The starting design was an antibody Fv directed at a death-on-curing family toxin of a type II toxin-antitoxin system, from a Chloroflexota bacterium.

Target: MTPMRRFPSIETVIQVHADLISQFGGVPGIRDAEALESALLRPWVGDYDGIAAEAAALMEGLFHYRPFYDGNKRTATAIGEIFLQGNGYFIAVDDIFDAFYFFVQ

Starting design: VH: EVQLVQSGAEVKKPGESLKISCKGSGYDFTGNEIGWVRQMPGKGLEWMGIIYLSNSETRYSPSFQGQVTISADKSISTAYLQWSSLKASDTAMYYCARALDLLNAFDFWGQGTLVTVSS VL: DIQMTQSPSSLSASVGDRVTITCRASQSIQRWLNWYQQKPGKAPKLLIYAAKYLRSGVPSRFSGSGSGTDFTLTISSLQPEDFATYYCQQDYNNPLTFGQGTKVEVK

Co-folded model of the target and the binder:
Amino acid sequence: MTPMRRFPSIETVIQVHADLISQFGGVPGIRDAEALESALLRPWVGDYDGIAAEAAALMEGLFHYRPFYDGNKRTATAIGEIFLQGNGYFIAVDDIFDAFYFFVQ
Amino acid sequence: EVQLVQSGAEVKKPGESLKISCKGSGYDFTGNEIGWVRQMPGKGLEWMGIIYLSNSETRYSPSFQGQVTISADKSISTAYLQWSSLKASDTAMYYCARALDLLNAFDFWGQGTLVTVSS
Amino acid sequence: DIQMTQSPSSLSASVGDRVTITCRASQSIQRWLNWYQQKPGKAPKLLIYAAKYLRSGVPSRFSGSGSGTDFTLTISSLQPEDFATYYCQQDYNNPLTFGQGTKVEVK
């Protein structure tokens, strides 16, 4: 059975980012709204094979496109975790960002 | 601002029907979920169920399956909790709450609706 | 169903105290544990989600930790507004379940 894929909304990503800035510090706000939209579209518009590749694409966009002033790495990590878990996948690695780094190489 | 505004307190007799409401504003209502939580007097929180507003799918706690109906009217951004026949044991505070997307963490809560059922 | 057990059920504390509340799941829920604060006559308020992420607007004296079955909410220096009941809740599997609550009272 092909699973129905749930992707995070822009509202969710902005909210999680705001939470992370509040918790860990940094300059709040969106630096590049187009970069943010592009990051969220990557798993939709790309030819990614499976949820791990989709998660990697999402996290890469949030990290490398720098849609926010600060907190892009923390946001990418949190959103990647939320995406995988929200779609029923078990996270077996200690740091999902390290697994993500493997895909961007 | 995100707000969930619930209908007012209800005083009912056993056997009567009831439908209480939860109106959302300040966010994309259909892009998020609404859960219902019961709190009996002096007791803790109990998850009753959730409606996924994108497709109107519902999930119920086994303790509440068949006891209540969760529904929504997307055109007025309103979710409902409904009983066909109230019991005295239904006396409680009832909260609606918005689930954070992809998670079932309830980040905004309605003010609660007190339902009192007495003979 | 996943049972959530909080300890203690209640505690008495003074302003300035470090307060620790624990929550244990009957099976692994990974990191999918949320914490709420509820004051009398008010709706619950989300403090922490996914075990460790602090909701914006929640003071930094609140923190969460844990994974698997054992989770902790910590208030590093209790303030007068922190006297309340605290609930954990798992969102790993349906049915969603809450702990029984921990009441933090003034000493």
């Amino acid at each position: 059975m092909t699973p129905m894929r749930r992707f995070p909304s822009i509202e969710t990503v902005i909210q999680v980012h705001a939470d992370l800035i509040s918790q860990f510090g940094g300059v709040p706000g969106i630096r590049d709204a187009e970069a943010l939209e592009s990051a969220l579209l990557r798993p939709w518009v790309g030819d990614y094979d499976g949820i791990a590749a989709e998660a990697a694409a999402l996290m890469e966009g949030l990290f490398h496109y720098r849609p926010f002033y600060d907190g892009n790495k923390r946001t990418a990590t949190a959103i990647g975790e939320i995406f995988l878990q929200g779609n029923g996948y078990f996270i077996a690695v200690d740091d999902i960002f390290d697994a993500f780094y493997f895909f961007v190489q | 601002e995100v707000q969930l505004v619930q209908s007012g307190a209800e005083v009912k007799k056993p056997g009567e029907s009831l439908k209480i409401s939860c109106k959302g504003s300040g966010y994309d209502f259909t892009g998020n979920e609404i859960g219902w939580v019961r709190q009996m007097p002096g007791k803790g929180l109990e998850w009753m169920g959730i409606i996924y507003l994108s497709n109107s799918e519902t999930r119920y706690s086994p303790s509440f399956q068949g006891q209540v109906t969760i529904s929504a009217d997307k055109s007025i951004s309103t979710a409902y909790l409904q009983w066909s026949s109230l019991k005295a044991s239904d006396t409680a505070m009832y909260y609606c709450a918005r689930a954070l997307d992809l998670l079932n963490a309830f980040d905004f809560w309605g003010q609660g609706t007190l339902v009192t059922v007495s003979s | 169903d996943i049972q959530m057990t909080q300890s203690p059920s209640s505690l008495s504390a003074s302003v300035g105290d470090r307060v620790t509340i624990t929550c244990r799941a009957s099976q692994s829920i990974q990191r999918w544990l949320n914490w709420y604060q509820q004051k009398p006559g008010k709706a619950p308020k989300l403090l922490i989600y996914a075990a460790k992420y602090l909701r914006s607007g929640v003071p930094s004296r609140f923190s969460g930790s844990g994974s698997g079955t054992d989770f902790t909410l910590t208030i590093s220096s209790l303030q007068p507004e922190d006297f309340a009941t605290y609930y954990c809740q798992q969102d790993y599997n349906n049915p969603l379940t809450f702990g029984q609550g921990t009441k933090v009272e003034v000493k």

Residues are numbered sequentially along each chain. All structures and binding effects here are model predictions, not experimental findings.

The heavy-chain CDR-H3 lay against the target's Arg6 to Thr12 stretch and Ile82. The light-chain CDR-L1 met target Glu81, Ile82, Gln85 and Phe90, while CDR-L2 followed the target helix bearing Asp19 and Gln23. Each mutant was built on, and compared with, the best design so far, the incumbent.

Given the swap of light-chain Tyr92 to His, the Fv was predicted to bind better. This CDR-L3 tyrosine had made no lasting contact, whereas histidine hydrogen-bonded to target Gln85, as did the neighbouring light-chain Asp91 backbone. The smaller polar ring probably suited the glutamine's amide, and the swap was kept.

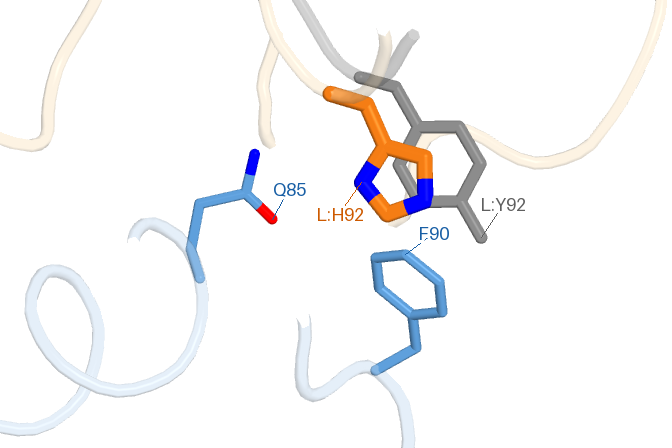
Light-chain Tyr92 to His near target Gln85 and Phe90, with the old side chain gray, the new one orange and target residues blue. Here and below, any dashes link polar atoms that lie close in one sampled model; the text counts only contacts that most of the models share.

The next mutant carried heavy-chain Tyr52 to Leu with light-chain Leu54 to Ile and Arg55 to Glu, and predicted affinity fell sharply. The original residues had met target Arg6, Gln23, and Gln15 and Asp19, respectively. The mutant could not be placed reliably, though trading a salt bridge to Asp19 for a like charge was a plausible liability.

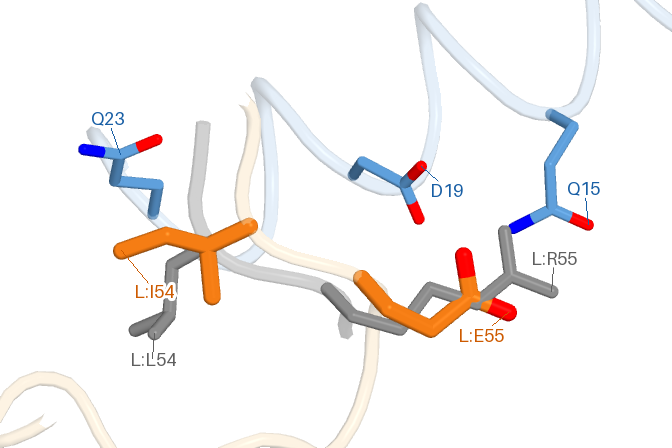
Light-chain Arg55 to Glu and Leu54 to Ile, with target Gln15, Asp19 and Gln23.

Modelled binding with light-chain Lys52 to Asn, Tyr53 to Phe and Leu54 to Asn surpassed the incumbent's. Positions 52 and 54 kept their backbone hydrogen bonds to target Gln23, and Asn54 added one through its side chain. Phe53 gave up the hydroxyl's bond to target Glu81 but still rested on Leu20 and Ala78. All three swaps were carried forward, their separate effects unresolved.

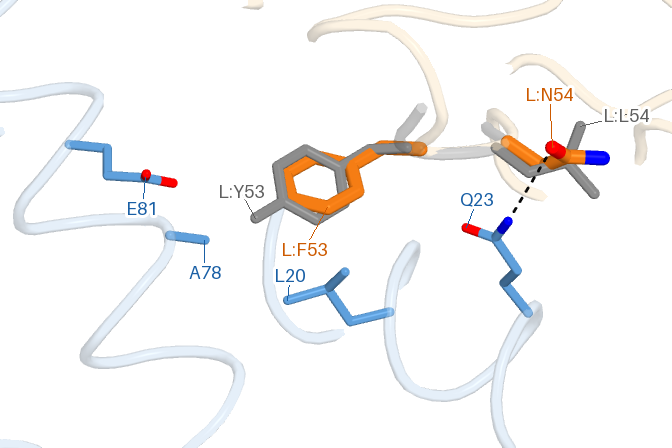
Light-chain Tyr53 to Phe and Leu54 to Asn, with target Leu20, Gln23, Ala78 and Glu81.

In the mutant with heavy-chain Asp107 to Asn and light-chain Leu96 to Thr, predicted recognition was better. Neither position had held the target, and afterwards Asn107 merely grazed Gln15. Heavy-chain Asp101 settled against target Thr12 and light-chain Tyr49 against Val16, while heavy-chain Asn32 lost a hydrogen bond to Glu11. The benefit may have been indirect, and both swaps stayed.

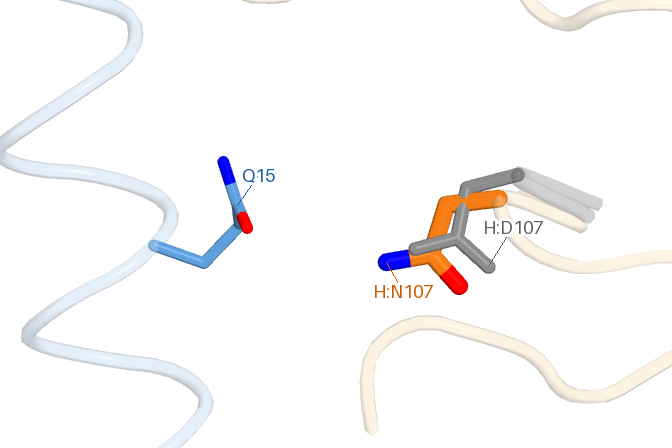
Heavy-chain Asp107 to Asn beside target Gln15.

With heavy-chain Asp101 to Lys and Leu102 to Ile in place, computed binding was far weaker. These CDR-H3 swaps removed the aspartate's side-chain hydrogen bonds to target Ser9 and Thr12 and the leucine's contacts with Pro8 and Ile82. Lysine also brought positive charge near target Arg6, which may have added to the loss.

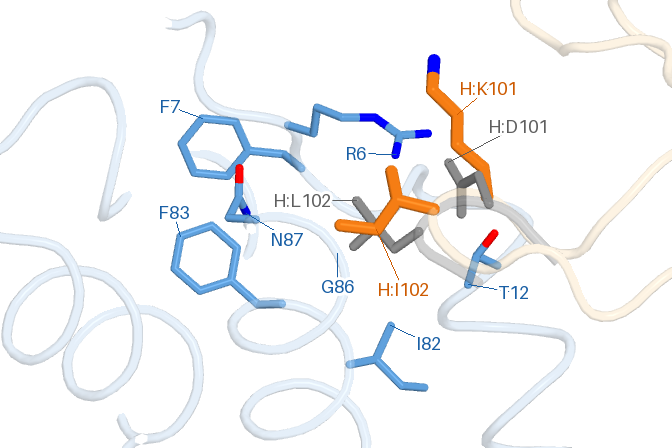
Heavy-chain Leu102 to Ile and Asp101 to Lys, with target residues including Arg6, Thr12 and Ile82.

Given heavy-chain Asp28 to Leu and Leu100 to Pro, the Fv was expected to bind worse. Position 28 lost only a glancing contact with target Glu11, while position 100 shifted from Gln15 to Thr12. The newly gained contacts with target Thr12 and Val16 disappeared, perhaps because proline constrained the CDR-H3 backbone.

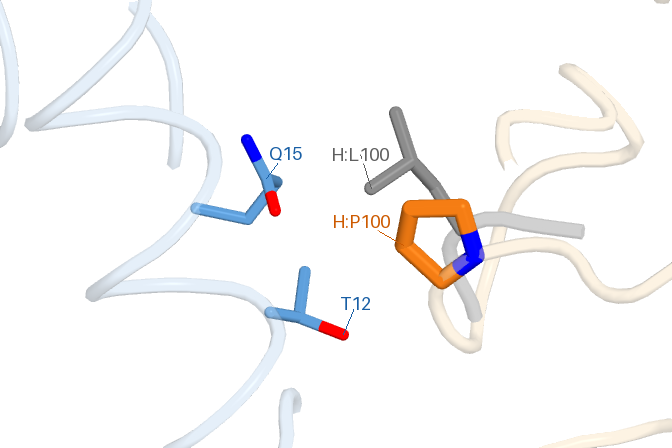
Heavy-chain Leu100 to Pro, with target Thr12 and Gln15.

Heavy-chain Asp101 to Tyr was combined with light-chain Asp91 to Thr, and predicted affinity dropped. Thr91 preserved the backbone bond to target Gln85. Tyr101 spread across target Arg6, Phe7 and Pro8 but gave up the hydrogen bonds to Ser9 and Thr12, and heavy-chain Leu102 left Ile82. Added bulk apparently did not compensate.

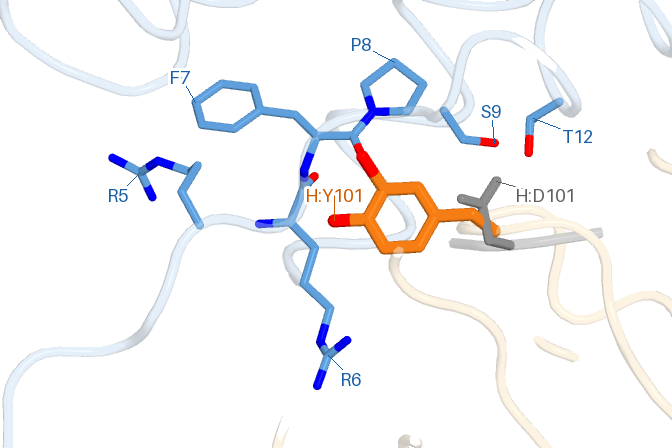
Heavy-chain Asp101 to Tyr, with target Arg5 through Ser9 and Thr12.

Modelled binding with heavy-chain Arg98 to Asn and Asp101 to Tyr, plus light-chain His92 to Leu, trailed the incumbent's by far. Asn98 lost the salt bridge to target Glu11, and Tyr101 again lacked the bonds to Ser9. Leu92 could hold target Gln85 only through its backbone, and light-chain Trp32 lost its bond to that residue too.

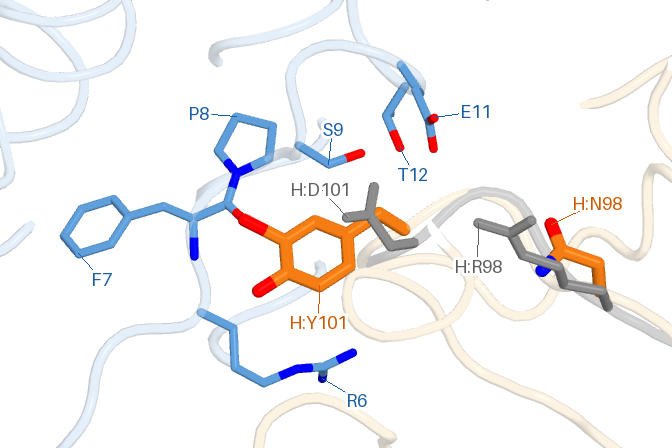
Heavy-chain Asp101 to Tyr and Arg98 to Asn, with target residues including Ser9, Glu11 and Thr12.

In the mutant with heavy-chain Glu33 to Ser and light-chain Phe53 to Trp and Ser56 to Gln, predicted recognition improved. The larger Trp53 ring reached target Ile82 as well as Leu20 and Ala78. Gln56 exchanged side-chain hydrogen bonds to target Ala18 and Asp19 for close contact with Asp19 and Ser22. Ser33 forfeited a salt bridge to target Arg6, and heavy-chain Asp101 lost bonds to the Ser9 and Thr12 side chains. Broader packing may have outweighed these losses, and all three swaps were retained.

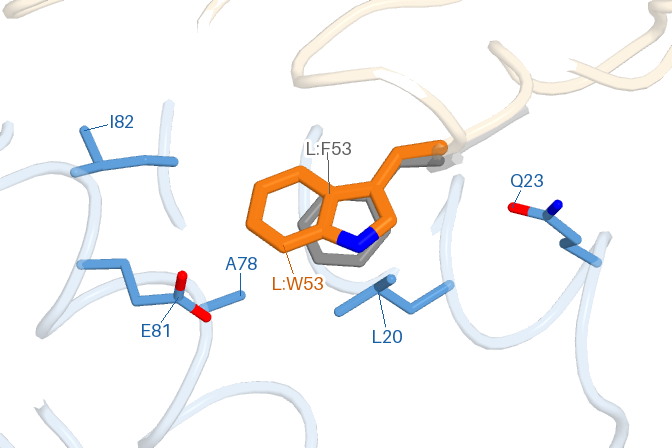
Light-chain Phe53 to Trp, with target Leu20, Gln23, Ala78, Glu81 and Ile82.

With heavy-chain Asp101 to Ser and light-chain Arg31 to Tyr in place, computed binding was much weaker. The incumbent's Asp101 formed a salt bridge with target Arg6, as Arg31 did with Glu81. Ser101 still hydrogen-bonded to target Ser9 and Thr12, and Tyr31 to Glu81, suggesting that neutral bonds could not replace the paired charges.

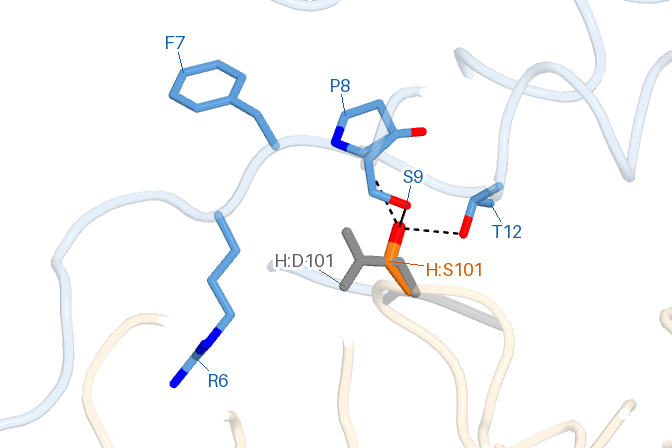
Heavy-chain Asp101 to Ser, with target Arg6 through Ser9 and Thr12.

Given heavy-chain Asp101 to Leu and light-chain Trp32 to Glu, the Fv was predicted to bind far worse. Leu101 only brushed the target, making no polar bonds. Glu32 lost the indole's contact with target Glu81 and Ile82 and its hydrogen bond to Gln85, which light-chain His92 also released.

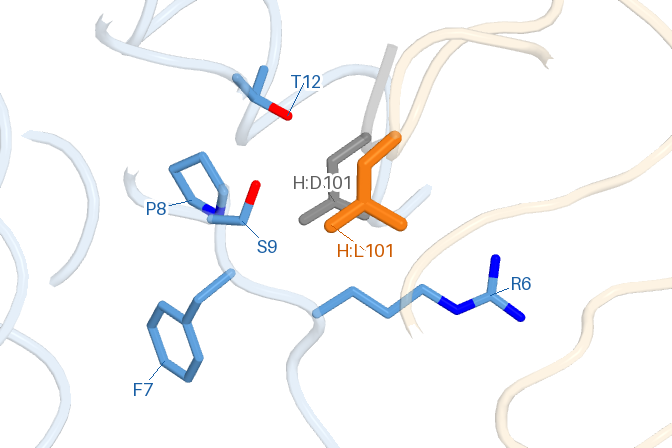
Heavy-chain Asp101 to Leu, with target Arg6 through Ser9 and Thr12.

The Fv then received heavy-chain Leu102 to Val and light-chain Asn54 to Leu, and predicted affinity held steady. Valine lost target Pro8 but kept Arg6, Phe7, Ile82 and Gly86. Leu54 lost the side-chain bond to target Gln23 but kept the backbone one. A new salt bridge from heavy-chain Glu57 to target Arg6 may have offset the losses. The incumbent stood.

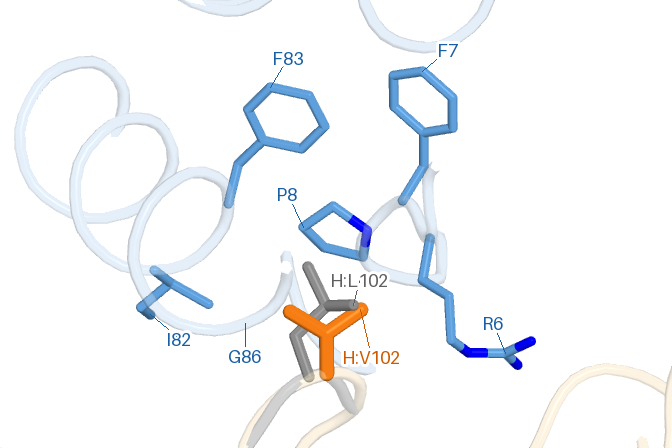
Heavy-chain Leu102 to Val, with target residues including Phe7, Pro8, Ile82 and Gly86.

Modelled binding by the light-chain Tyr49 to Lys mutant fell far short of the incumbent's. This framework tyrosine had lain against target Val16 and Asp19 and hydrogen-bonded to the latter. Lysine formed a salt bridge with Asp19 but lost that packing, and heavy-chain Asp101 lost close contact with target Ser9 and Thr12. The ring seemed to matter more than a complementary charge.

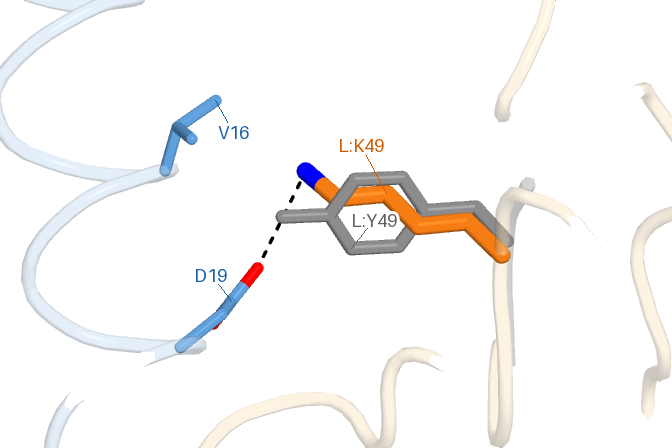
Light-chain Tyr49 to Lys, with target Val16 and Asp19.

In the mutant with heavy-chain Tyr52 to Gly, Asp101 to Ile and Leu102 to Asp, predicted recognition was far poorer. Gly52 lost only a faint contact with target Arg6, but Ile101 lost the salt bridge to it. Asp102 took over hydrogen bonding to target Ser9 and Thr12 while abandoning Phe7, Ile82 and Gly86. The acidic and hydrophobic roles did not appear interchangeable.

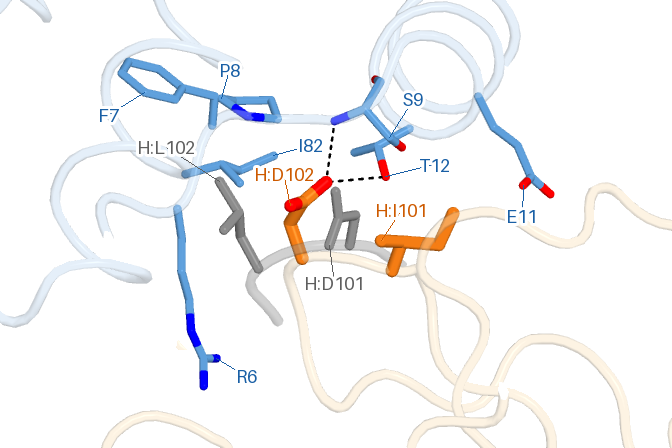
Heavy-chain Leu102 to Asp and Asp101 to Ile, with target residues including Arg6, Ser9, Thr12 and Ile82.

With light-chain Asn54 to Arg in place, computed binding was about the same. Like leucine, arginine kept the backbone bond and close contact with target Gln23, implying that asparagine's extra hydrogen bond was dispensable. The swap was not adopted.

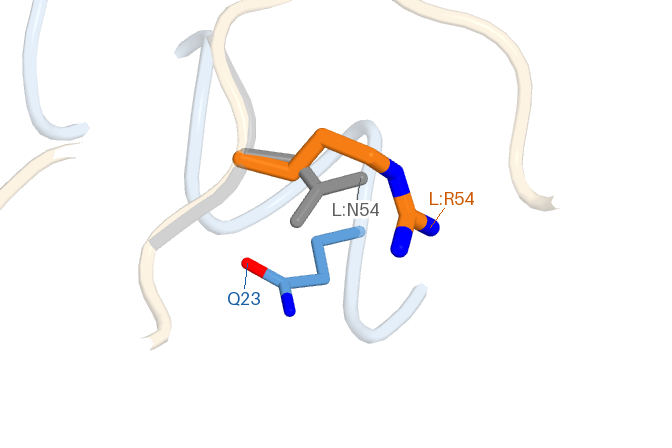
Light-chain Asn54 to Arg beside target Gln23.

Given heavy-chain Tyr27 to Arg and Tyr52 to Trp, plus light-chain Arg55 to Lys, the Fv was expected to bind much as before. Arg27 lost a marginal contact with target Glu11, and Trp52 leaned more firmly on Arg6. Lys55 formed a salt bridge with target Asp19, which the incumbent's arginine only skimmed. With no net gain, none was kept.

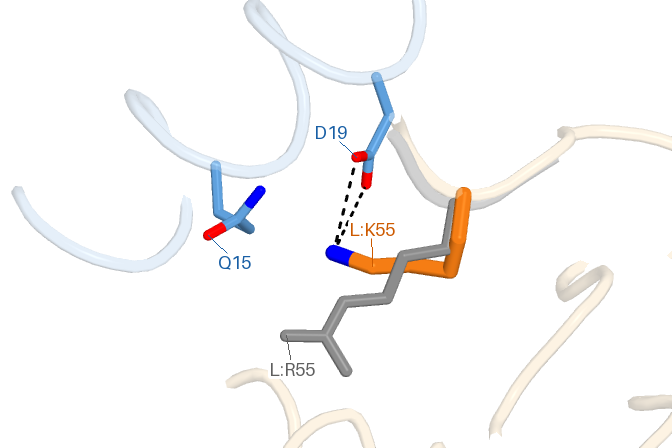
Light-chain Arg55 to Lys, with target Gln15 and Asp19.

Heavy-chain Tyr52 to Phe was made alone, and predicted affinity was essentially unchanged. The CDR-H2 ring sat closer to target Arg6, but neither that contact nor the lost hydroxyl seemed to count for much. The incumbent remained.

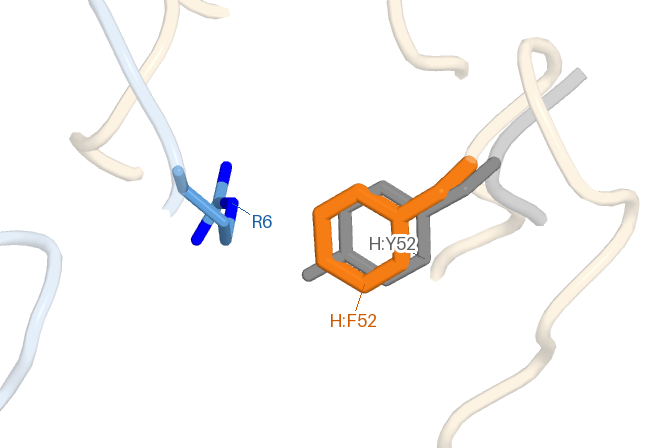
Heavy-chain Tyr52 to Phe beside target Arg6.

Modelled binding by the light-chain Trp32 to Tyr mutant trailed the incumbent's. Tyrosine still touched target Gln85 but lost the hydrogen bond to it and the contacts with Glu81 and Ile82. As glutamate had failed in the same roles, the site probably required the indole's breadth and its NH donor.

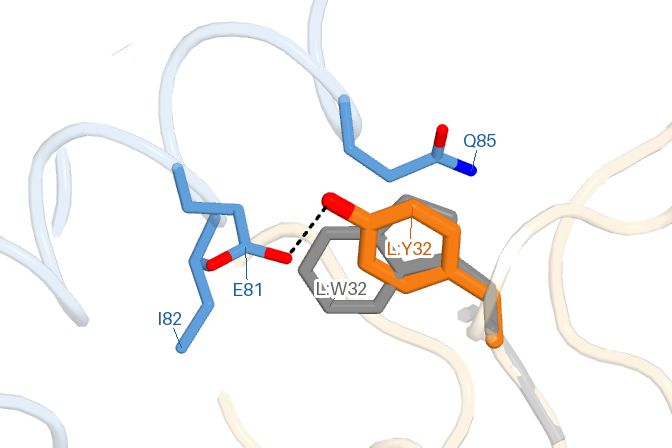
Light-chain Trp32 to Tyr, with target Glu81, Ile82 and Gln85.

The best design was therefore the mutant that introduced light-chain Trp53. Relative to the start, it carried heavy-chain Ser33 and Asn107 and light-chain Asn52, Trp53, Asn54, Gln56, His92 and Thr96. It was predicted to bind far better, with a confidently modelled interface.

Final design: VH: EVQLVQSGAEVKKPGESLKISCKGSGYDFTGNSIGWVRQMPGKGLEWMGIIYLSNSETRYSPSFQGQVTISADKSISTAYLQWSSLKASDTAMYYCARALDLLNAFNFWGQGTLVTVSS VL: DIQMTQSPSSLSASVGDRVTITCRASQSIQRWLNWYQQKPGKAPKLLIYAANWNRQGVPSRFSGSGSGTDFTLTISSLQPEDFATYYCQQDHNNPTTFGQGTKVEVK

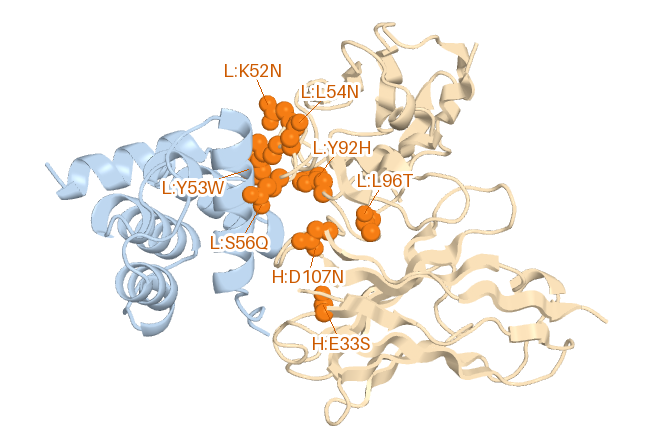
The final complex, with the target pale blue, the Fv pale orange and side chains that differ from the start as orange spheres.

Overall, the predictions favored large aromatics on the target's helices: light-chain Tyr49 over Val16 and Asp19, Trp32 across Glu81, Ile82 and Gln85, and, on less direct evidence, Trp53 over Leu20, Ala78 and Ile82. Light-chain His92 supplied a useful polar partner for target Gln85. In the heavy chain, they favored Asp101 against the target's Arg6 to Thr12 stretch, followed by a hydrophobic residue at 102 that reached Ile82. Every mutant lacking Asp101 fared worse, although each carried other swaps. Similarly combined evidence supported heavy-chain Arg98 and light-chain Arg31 opposite target Glu11 and Glu81. Light-chain position 54 accepted Leu, Asn or Arg, and heavy-chain position 52 accepted Tyr, Phe or Trp. The models argued against shrinking light-chain Trp32 or trading Tyr49 for a charge and, more tentatively, against proline at heavy-chain 100 or an acid at heavy-chain 102 or light-chain 55.